# Minibinder mutations against the cupin protein WbuC

The target is the bacterial cupin fold metalloprotein WbuC (a cupin domain-containing protein).

Target sequence: MKRINHQIAHDTTLKAKQSERSRMNYNFHPTLDDPIQRMLNALEPETYLPPHRHVNPHKVEIFLVLKGKVLVVEFDDNGSVIDHQVLDPLQGGYGCEIAAGVWHTLISLESGTVVYELKKGPFSAISEHNFATWAPKANDEKAKDYQLSLLRLLGVQQKS

Starting binder sequence: MLSEYERRLAELERRFEAVQRELGLEPGNNSFVSGRYPRLNKIFNEIEDAFWFVAWERLERRR

Folding the sequences together gives this model.
């Protein structure tokens, strides 16, 4: 039995805070070929995940929030928001499923946010056709302003 | 041109394989990426990050 508990979540957060993108996965799957990719994903408020989608191959994603709060945003092909949800387990918001091919991002709303992520295997490296052209690239200086604009648009508050 | 991120990805892949050999694990598509191997998990997170940067560079070159 591999346990999912406060200790593994906390340790993953500490590693995320030391990483270049303020993000860290703990993979439970042993290999890239595993048909069920499953991991913890520790996200900090400064983490920027460029809006992306999983096509070619198509993958459904499931996010369950174990600690903290996360805003999930879905977009149409033009970059307009079509759905959003604040996931806060203390308010009964435990998780979501993102349909294959849907443009989406996650924004951590507080330090120490950890999600449990599942998606169809085998592993597929992100490629250029999975990124949205209407949003800033990874490590773009405009990324923080873009995230703040989404929060303002949706009336969502971010801690710290 | 070969970018900073492409060179970084190649170096990370070499480091990943070296650690696999040190641990007696088989390299390749069935690599052990589990968090039970902290050194491999850390390098693989860096590899995944490098994929994002390389993919974005390739997208920009097509514009």
């Amino acid at each position: 039995m591999k346990r999912i508990n406060h200790q593994i979540a906390h340790d993953t957060t500490l590693k995320a805070k030391q990483s270049e993108r303020s993000r860290m996965n703990y993979n439970f799957h042993p290999t890239l070929d595993d048909p069920i990719q499953r991991m913890l994903n520790a996200l900090e408020p400064e983490t920027y995940l460029p809006p992306h989608r999983h096509v070619n191959p198509h993958k459904v994603e499931i996010f369950l929030v174990l600690k903290g709060k996360v805003l999930v945003v879905e977009f149409d092909d033009n970059g307009s928001v079509i759905d959003h949800q604040v996931l806060d387990p203390l308010q009964g918001g435990y998780g979501c499923e993102i349909a294959a091919g849907v443009w989406h991002t996650l924004i951590s709303l507080e330090s120490g946010t950890v999600v449990y992520e599942l998606k169809k295997g085998p592993f597929s490296a992100i490629s250029e056709h999975n990124f949205a052209t209407w949003a800033p690239k990874a490590n773009d200086e405009k990324a923080k302003d873009y995230q703040l604009s989404l929060l303002r648009l949706l009336g969502v508050q971010q801690k710290s | 041109m070969l970018s900073e991120y492409e060179r970084r990805l190649a170096e990370l892949e070499r480091r990943f394989e070296a650690v696999q050999r040190e641990l007696g694990l088989e390299p390749g598509n069935n690599s052990f990426v589990s968090g039970r191997y902290p050194r491999l998990n850390k390098i693989f997170n860096e590899i995944e990050d490098a994929f994002w940067f390389v993919a974005w560079e390739r997208l920009e070159r097509r514009r």

All structures here are computed, and every outcome comes from comparing predicted interfaces, not from measurement.

## Design 1: K42D

Following K42D, the binder is predicted to bind the target more strongly than the starting design does. Lys42, in the binder's second helix, has no steady partner, whereas Asp42 rests against target Lys15 and forms a salt bridge with it. The likely benefit is that a negative charge replaces a positive one near this lysine. K42D is carried forward.

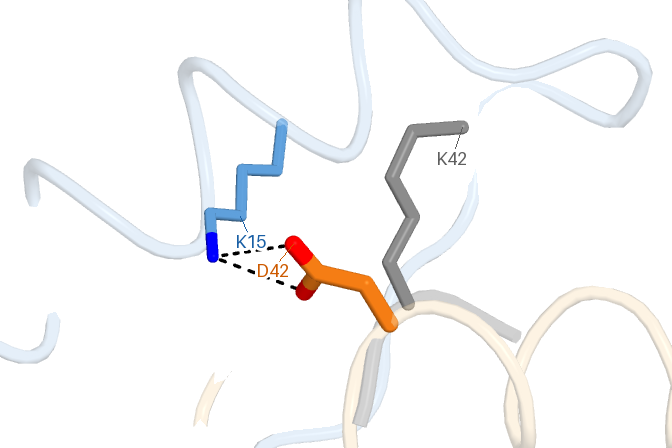
K42D beside target Lys15, with the old side chain in gray, the new one in orange and the target in blue. Only one of the repeated predictions is pictured each time, with dashes for its possible hydrogen bonds; the text follows the consensus of the predictions, so the two can differ.

## Design 2: F32V/F53D

If you make F32V/F53D in the best design so far, predicted binding goes up. In helix 2, Phe53 lies against target Glu20, Arg21, Ala138 and Asn139, a mostly polar patch, and Asp53 trades that packing for a salt bridge to Arg21. Binder Asp49 loses its own bridge to Arg21, as does binder Arg8 to Glu20. In the binder's loop, Phe32 has a backbone hydrogen bond to target Pro30, while Val32 only grazes Pro30 and Thr31.

An acid plausibly suits the polar patch better than a ring does, but neither mutation is tested alone. Both are carried forward.

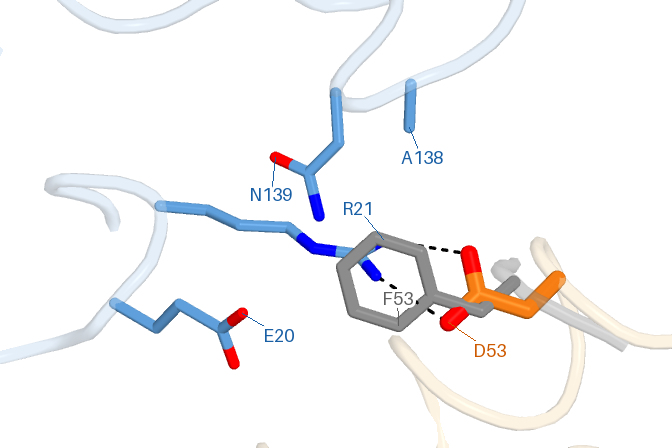
F53D with target Glu20, Arg21, Ala138 and Asn139.

## Design 3: V32Y

Adding V32Y should make binding about the same as in the best design so far. Tyr32 settles against target Thr31, which valine only brushes, but hydrogen bonds from binder Ser34 to target Pro30 and from binder Asn41 to target Asn27 drop out. The gain and the losses may offset each other. Val32 stays.

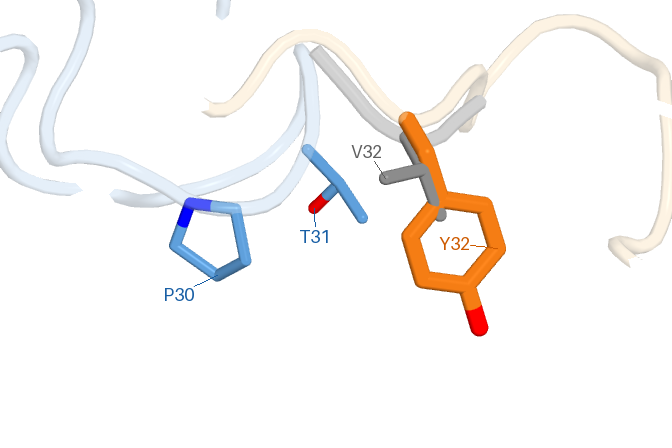
V32Y with target Pro30 and Thr31.

## Design 4: V32E/N41Q

Carrying V32E/N41Q, the binder is severely impaired in predicted binding relative to the best design so far. Asn41, in helix 2, hydrogen-bonds to the backbone of target Asn25 and Asn27, whereas Val32 makes little contact. The variant cannot be placed reliably on the target, so its new contacts are unknown. Glutamine may be too long to keep those bonds, though the new charge at binder position 32 could also be responsible. Neither mutation is kept.

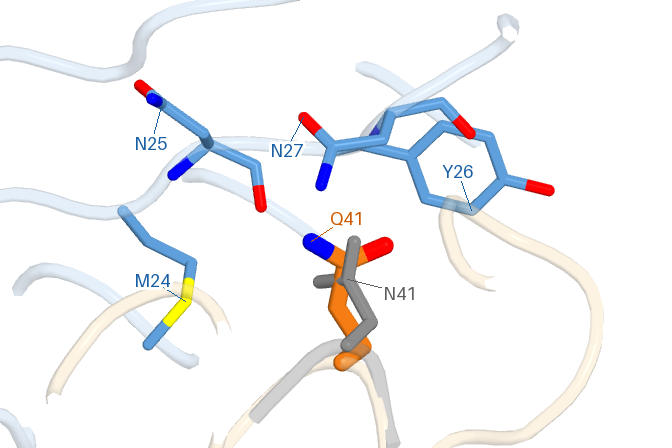
N41Q with target Met24, Asn25, Tyr26 and Asn27, the variant laid onto the earlier design's pose.

## Design 5: N45Y

Here the binder carries N45Y and is predicted to underperform the best design so far by a wide margin. Asn45, in helix 2, fits against target Met24 and Asn25 and hydrogen-bonds to the Asn25 backbone. Tyr45 still touches both and reaches Arg23, but its hydrogen bond moves to the Arg23 backbone. Farther along the helix, binder Arg58 loses its packing against target Glu128, and binder Leu59 against Phe131. The bulky ring may therefore disturb how the whole helix sits. Asn45 stays.

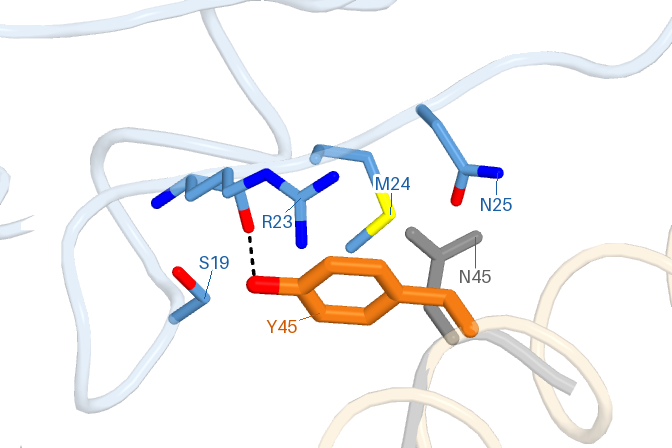
N45Y with target Ser19, Arg23, Met24 and Asn25.

## Design 6: V33D/R36A

With V33D/R36A, affinity is expected to fall far below that of the best design so far. Val33 ties the binder's loop to the target, bonding through its backbone to Asn27 and Pro30 and nestling against Thr31 and Leu32. Asp33 exchanges all this for a salt bridge with target Lys2. Ala36 removes a positive charge near that lysine but makes no lasting contact.

Binder Ser31, Ser34 and Gly35 also lose their backbone pairing, and the latter two move to target Tyr26. The better charge match seems not to compensate for a displaced loop. The pair is dropped.

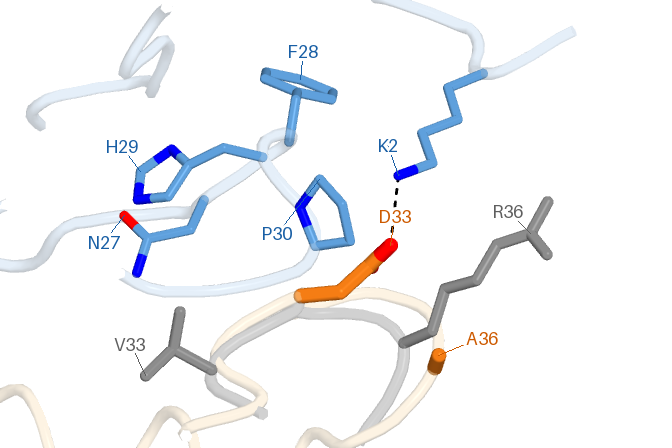
V33D/R36A with target Lys2, Asn27, Phe28, His29 and Pro30, the old binder laid onto the new pose.

## Design 7: W52I/A55W

Following W52I/A55W, the modelled binder binds more weakly than the best design so far. Trp52, in helix 2, spans target Pro50, His52, Ile126 and Phe131, of which Ile52 reaches only Phe131. Binder Ala55 sits against target Ile126, Ser127 and Phe131, while Trp55 keeps Phe131 and adds packing and a backbone hydrogen bond at His129. A large ring one turn along the helix apparently cannot replace the one removed, although either mutation could cause the loss. Neither is kept.

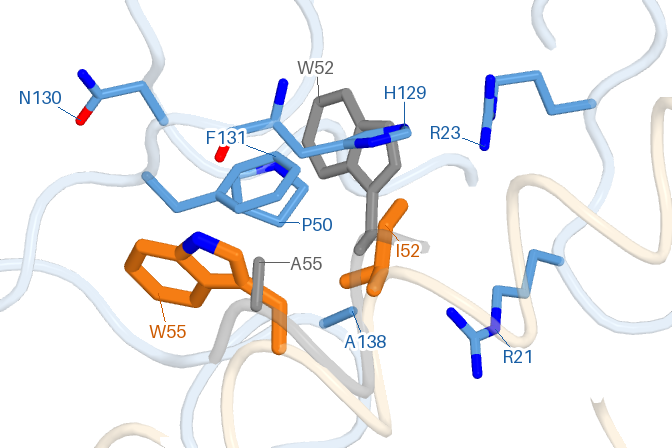
W52I/A55W with target Arg21, Arg23, Pro50, His129, Asn130, Phe131 and Ala138.

## Design 8: N45T/R58K

If you make N45T/R58K in the best design so far, computed binding goes down. Thr45 keeps the hydrogen bond to the target's Asn25 backbone and the contact with Met24, but no longer packs against Asn25. Later in helix 2, Lys58 hardly reaches target Glu128, on which Arg58 rests. Both sites appear looser, and their effects cannot be separated. The pair is dropped.

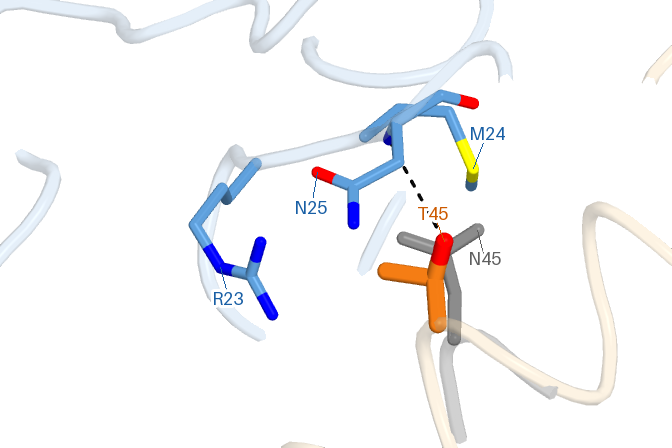
N45T with target Arg23, Met24 and Asn25.

## Design 9: N45D

Adding N45D is expected to make binding weaker than in the best design so far. Like threonine, Asp45 retains the backbone hydrogen bond and the contact with target Met24 but loses the packing against Asn25. Aspartate is nearly the size of asparagine, so the site appears to care about chemistry as well as shape, favoring a compact, neutral amide. Asn45 stays.

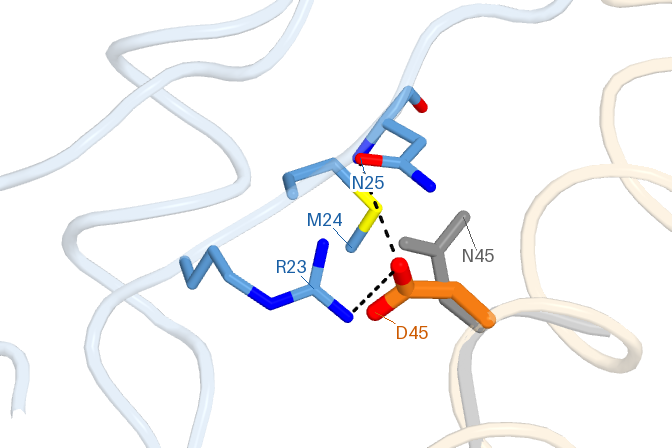
N45D with target Arg23, Met24 and Asn25.

## Design 10: N30Y/F51Q

Carrying N30Y/F51Q, the binder is essentially unchanged in predicted binding from the best design so far. In the loop, Asn30 touches target Asp33, and Tyr30 touches Leu32 instead. In helix 2, Phe51 lies against target Phe123 and Ala125, while Gln51 only skims these and Ile126. Binder Ser31, Ser34 and Asn41 also lose hydrogen bonds, and the contacts do not explain why this costs so little. Neither mutation is kept.

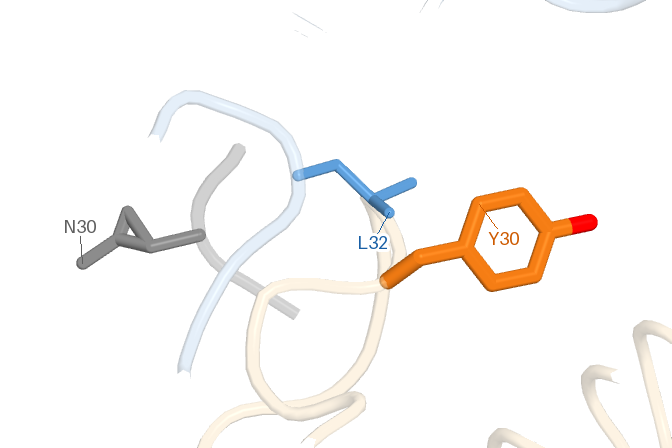
N30Y with target Leu32, the old binder laid onto the new pose.

## Design 11: N41T/N45S

This design carries N41T/N45S and is predicted to fall far short of the best design so far in binding. Binder Asn41 and Asn45, one helical turn apart, together hold the target backbone at Asn25 and Asn27. No trustworthy pose emerges for the variant, so its contacts cannot be read. Threonine and serine may be too short to do the work of the paired amides. Both asparagines stay.

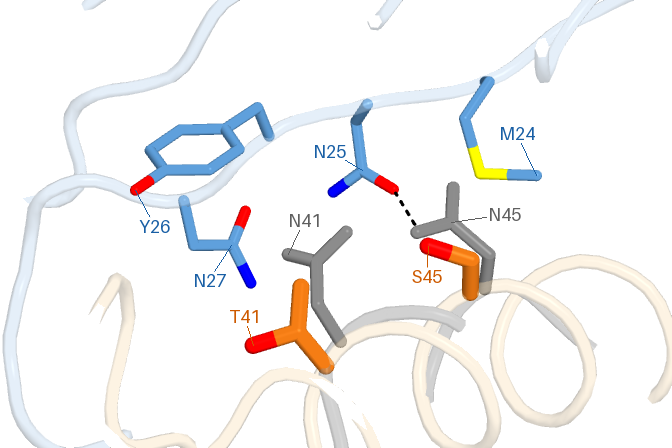
N41T/N45S with target Met24, Asn25, Tyr26 and Asn27.

## Design 12: F51Q/W56R

With F51Q/W56R, predicted affinity stays about level with the best design so far. Gln51 again makes only glancing contact where Phe51 packs. In helix 2, Trp56 lies against target Phe131, Pro136 and Lys137; Arg56 gives up Pro136 but hydrogen-bonds to the Ala135 backbone. Since F51Q is now tolerated alongside two different mutations, the ring at binder position 51 is probably dispensable. The pair is not carried forward.

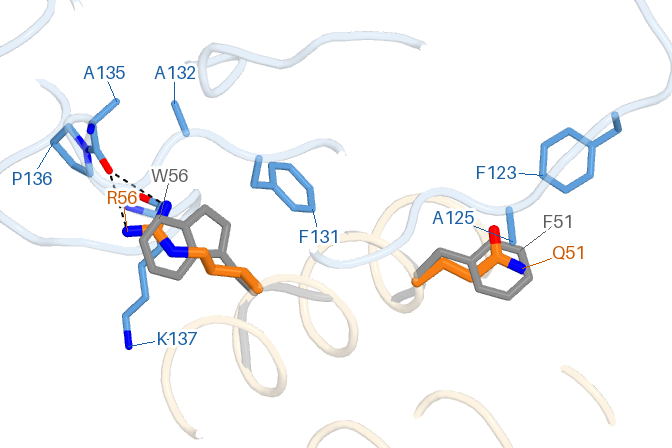
F51Q/W56R with target Phe123, Ala125, Phe131, Ala132, Ala135, Pro136 and Lys137.

## Design 13: R62Y

Following R62Y, the binder is predicted to bind about as strongly as the best design so far. Arg62, at the end of helix 2, forms a salt bridge with target Glu128, which Tyr62 scarcely contacts. The bridge seems to add little, as is common when water competes for both charges. Arg62 stays.

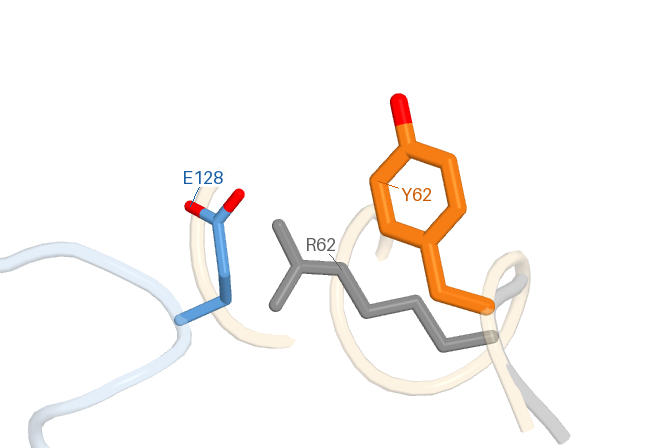
R62Y with target Glu128.

## Design 14: G35N

If you make G35N in the best design so far, predicted binding goes down. Gly35, in the loop, pairs backbone to backbone with target Asn27. Asn35 loses that bond and leans on Tyr26, while binder Val33 and Ser34 lose their hydrogen bonds to target Asn27 and Pro30, respectively. Having no side chain probably lets glycine adopt the shape or close approach that this pairing needs. Gly35 stays.

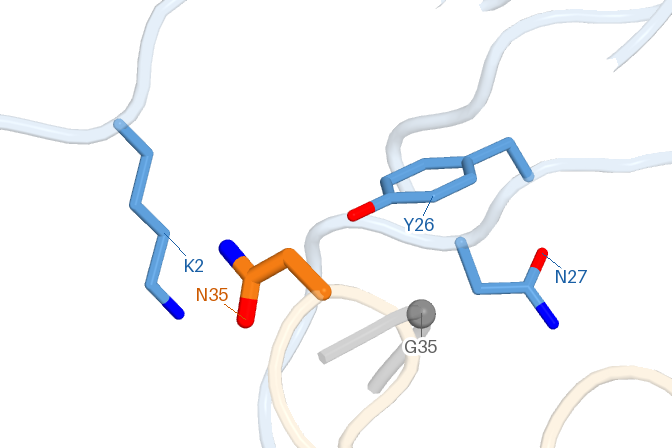
G35N with target Lys2, Tyr26 and Asn27.

## Design 15: W56Q

Adding W56Q is predicted to make binding tighter than in the best design so far. Gln56 keeps tryptophan's contacts with target Phe131 and Lys137, exchanges Pro136 for Pro50, and hydrogen-bonds to the Ala138 backbone. Binder Glu60 gains packing against target Lys137 and binder Arg63 bonds to the Thr133 backbone, although binder Asn41 loses a bond to Asn27. The slimmer polar side chain may help this end of the helix settle. W56Q is carried forward.

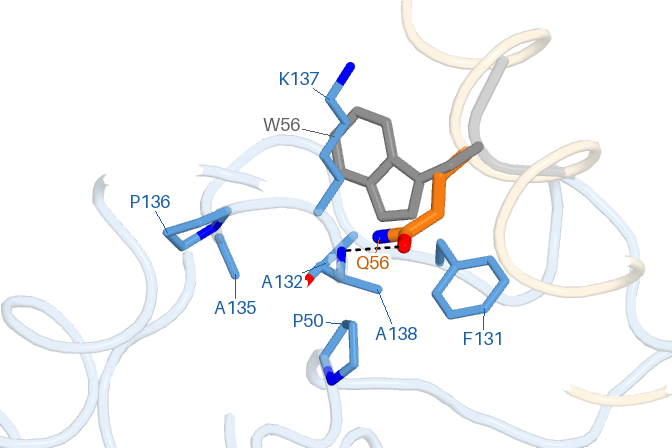
W56Q with target Pro50, Phe131, Ala132, Ala135, Pro136, Lys137 and Ala138.

## Design 16: W52F/Q56R

Carrying W52F/Q56R, the binder is greatly impaired in computed binding relative to the best design so far. Phe52 keeps target Ile126 and Phe131 but misses Pro50 and His52, which tryptophan reaches. Arg56 stays against target Lys137, loses Pro50 and Phe131, and bonds to the backbone of Ala135 in place of Ala138.

Arginine's tolerance in Design 12 casts suspicion on the smaller ring at position 52. Here, however, arginine replaces the more favorable glutamine, so both mutations may contribute. Neither is kept.

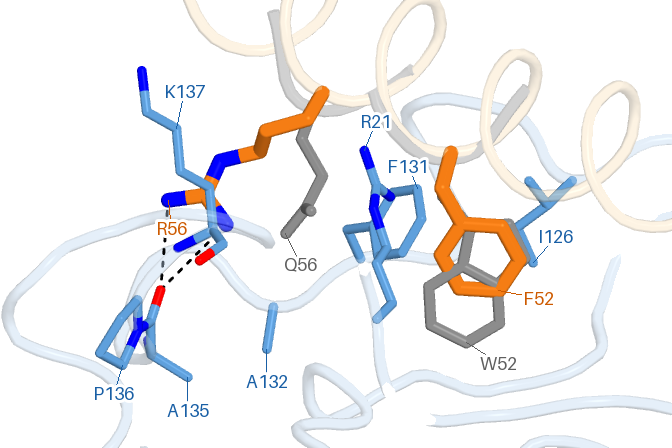
W52F/Q56R with target Arg21, Ile126, Phe131, Ala132, Ala135, Pro136 and Lys137.

## The resulting binder

The best design overall is Design 15, which carries F32V/K42D/F53D/W56Q and is predicted to bind far better than the start, with a confidently modelled interface.

Final binder sequence: MLSEYERRLAELERRFEAVQRELGLEPGNNSVVSGRYPRLNDIFNEIEDAFWDVAQERLERRR

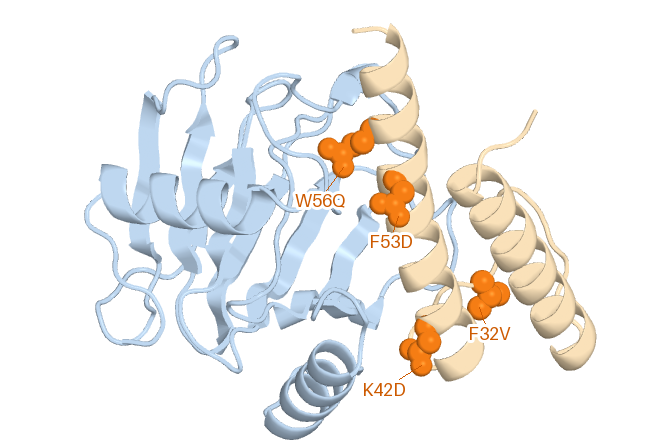
The whole final complex, with the target in pale blue, the binder in pale orange and the side chains that differ from the start as orange spheres.

## What this target wants from a binder

The predictions favor a binder that hydrogen-bonds along the target backbone from Asn25 to Asp33. In helix 2, that calls for asparagine at position 45, where both a bulky ring and a similarly sized acid do worse, and probably at 41, which is changed only alongside other positions. In the binder's loop, it calls for glycine at 35 and probably a small hydrophobic residue such as valine at 33.

Helix 2 does best with acids facing the target's positive charges: Asp42 opposite Lys15 and, less certainly, Asp53 opposite Arg21. The predictions also favor keeping tryptophan at binder position 52 to span target Pro50, His52, Ile126 and Phe131, with alanine nearby at 55 and glutamine at 56. Binder positions 30, 32, 51 and 62 tolerate at least some variation.

The changes to avoid, on these predictions, are those that pull the loop out of its backbone pairing, replace the paired asparagines or shrink Trp52, even when they offer a new salt bridge or extra packing in return.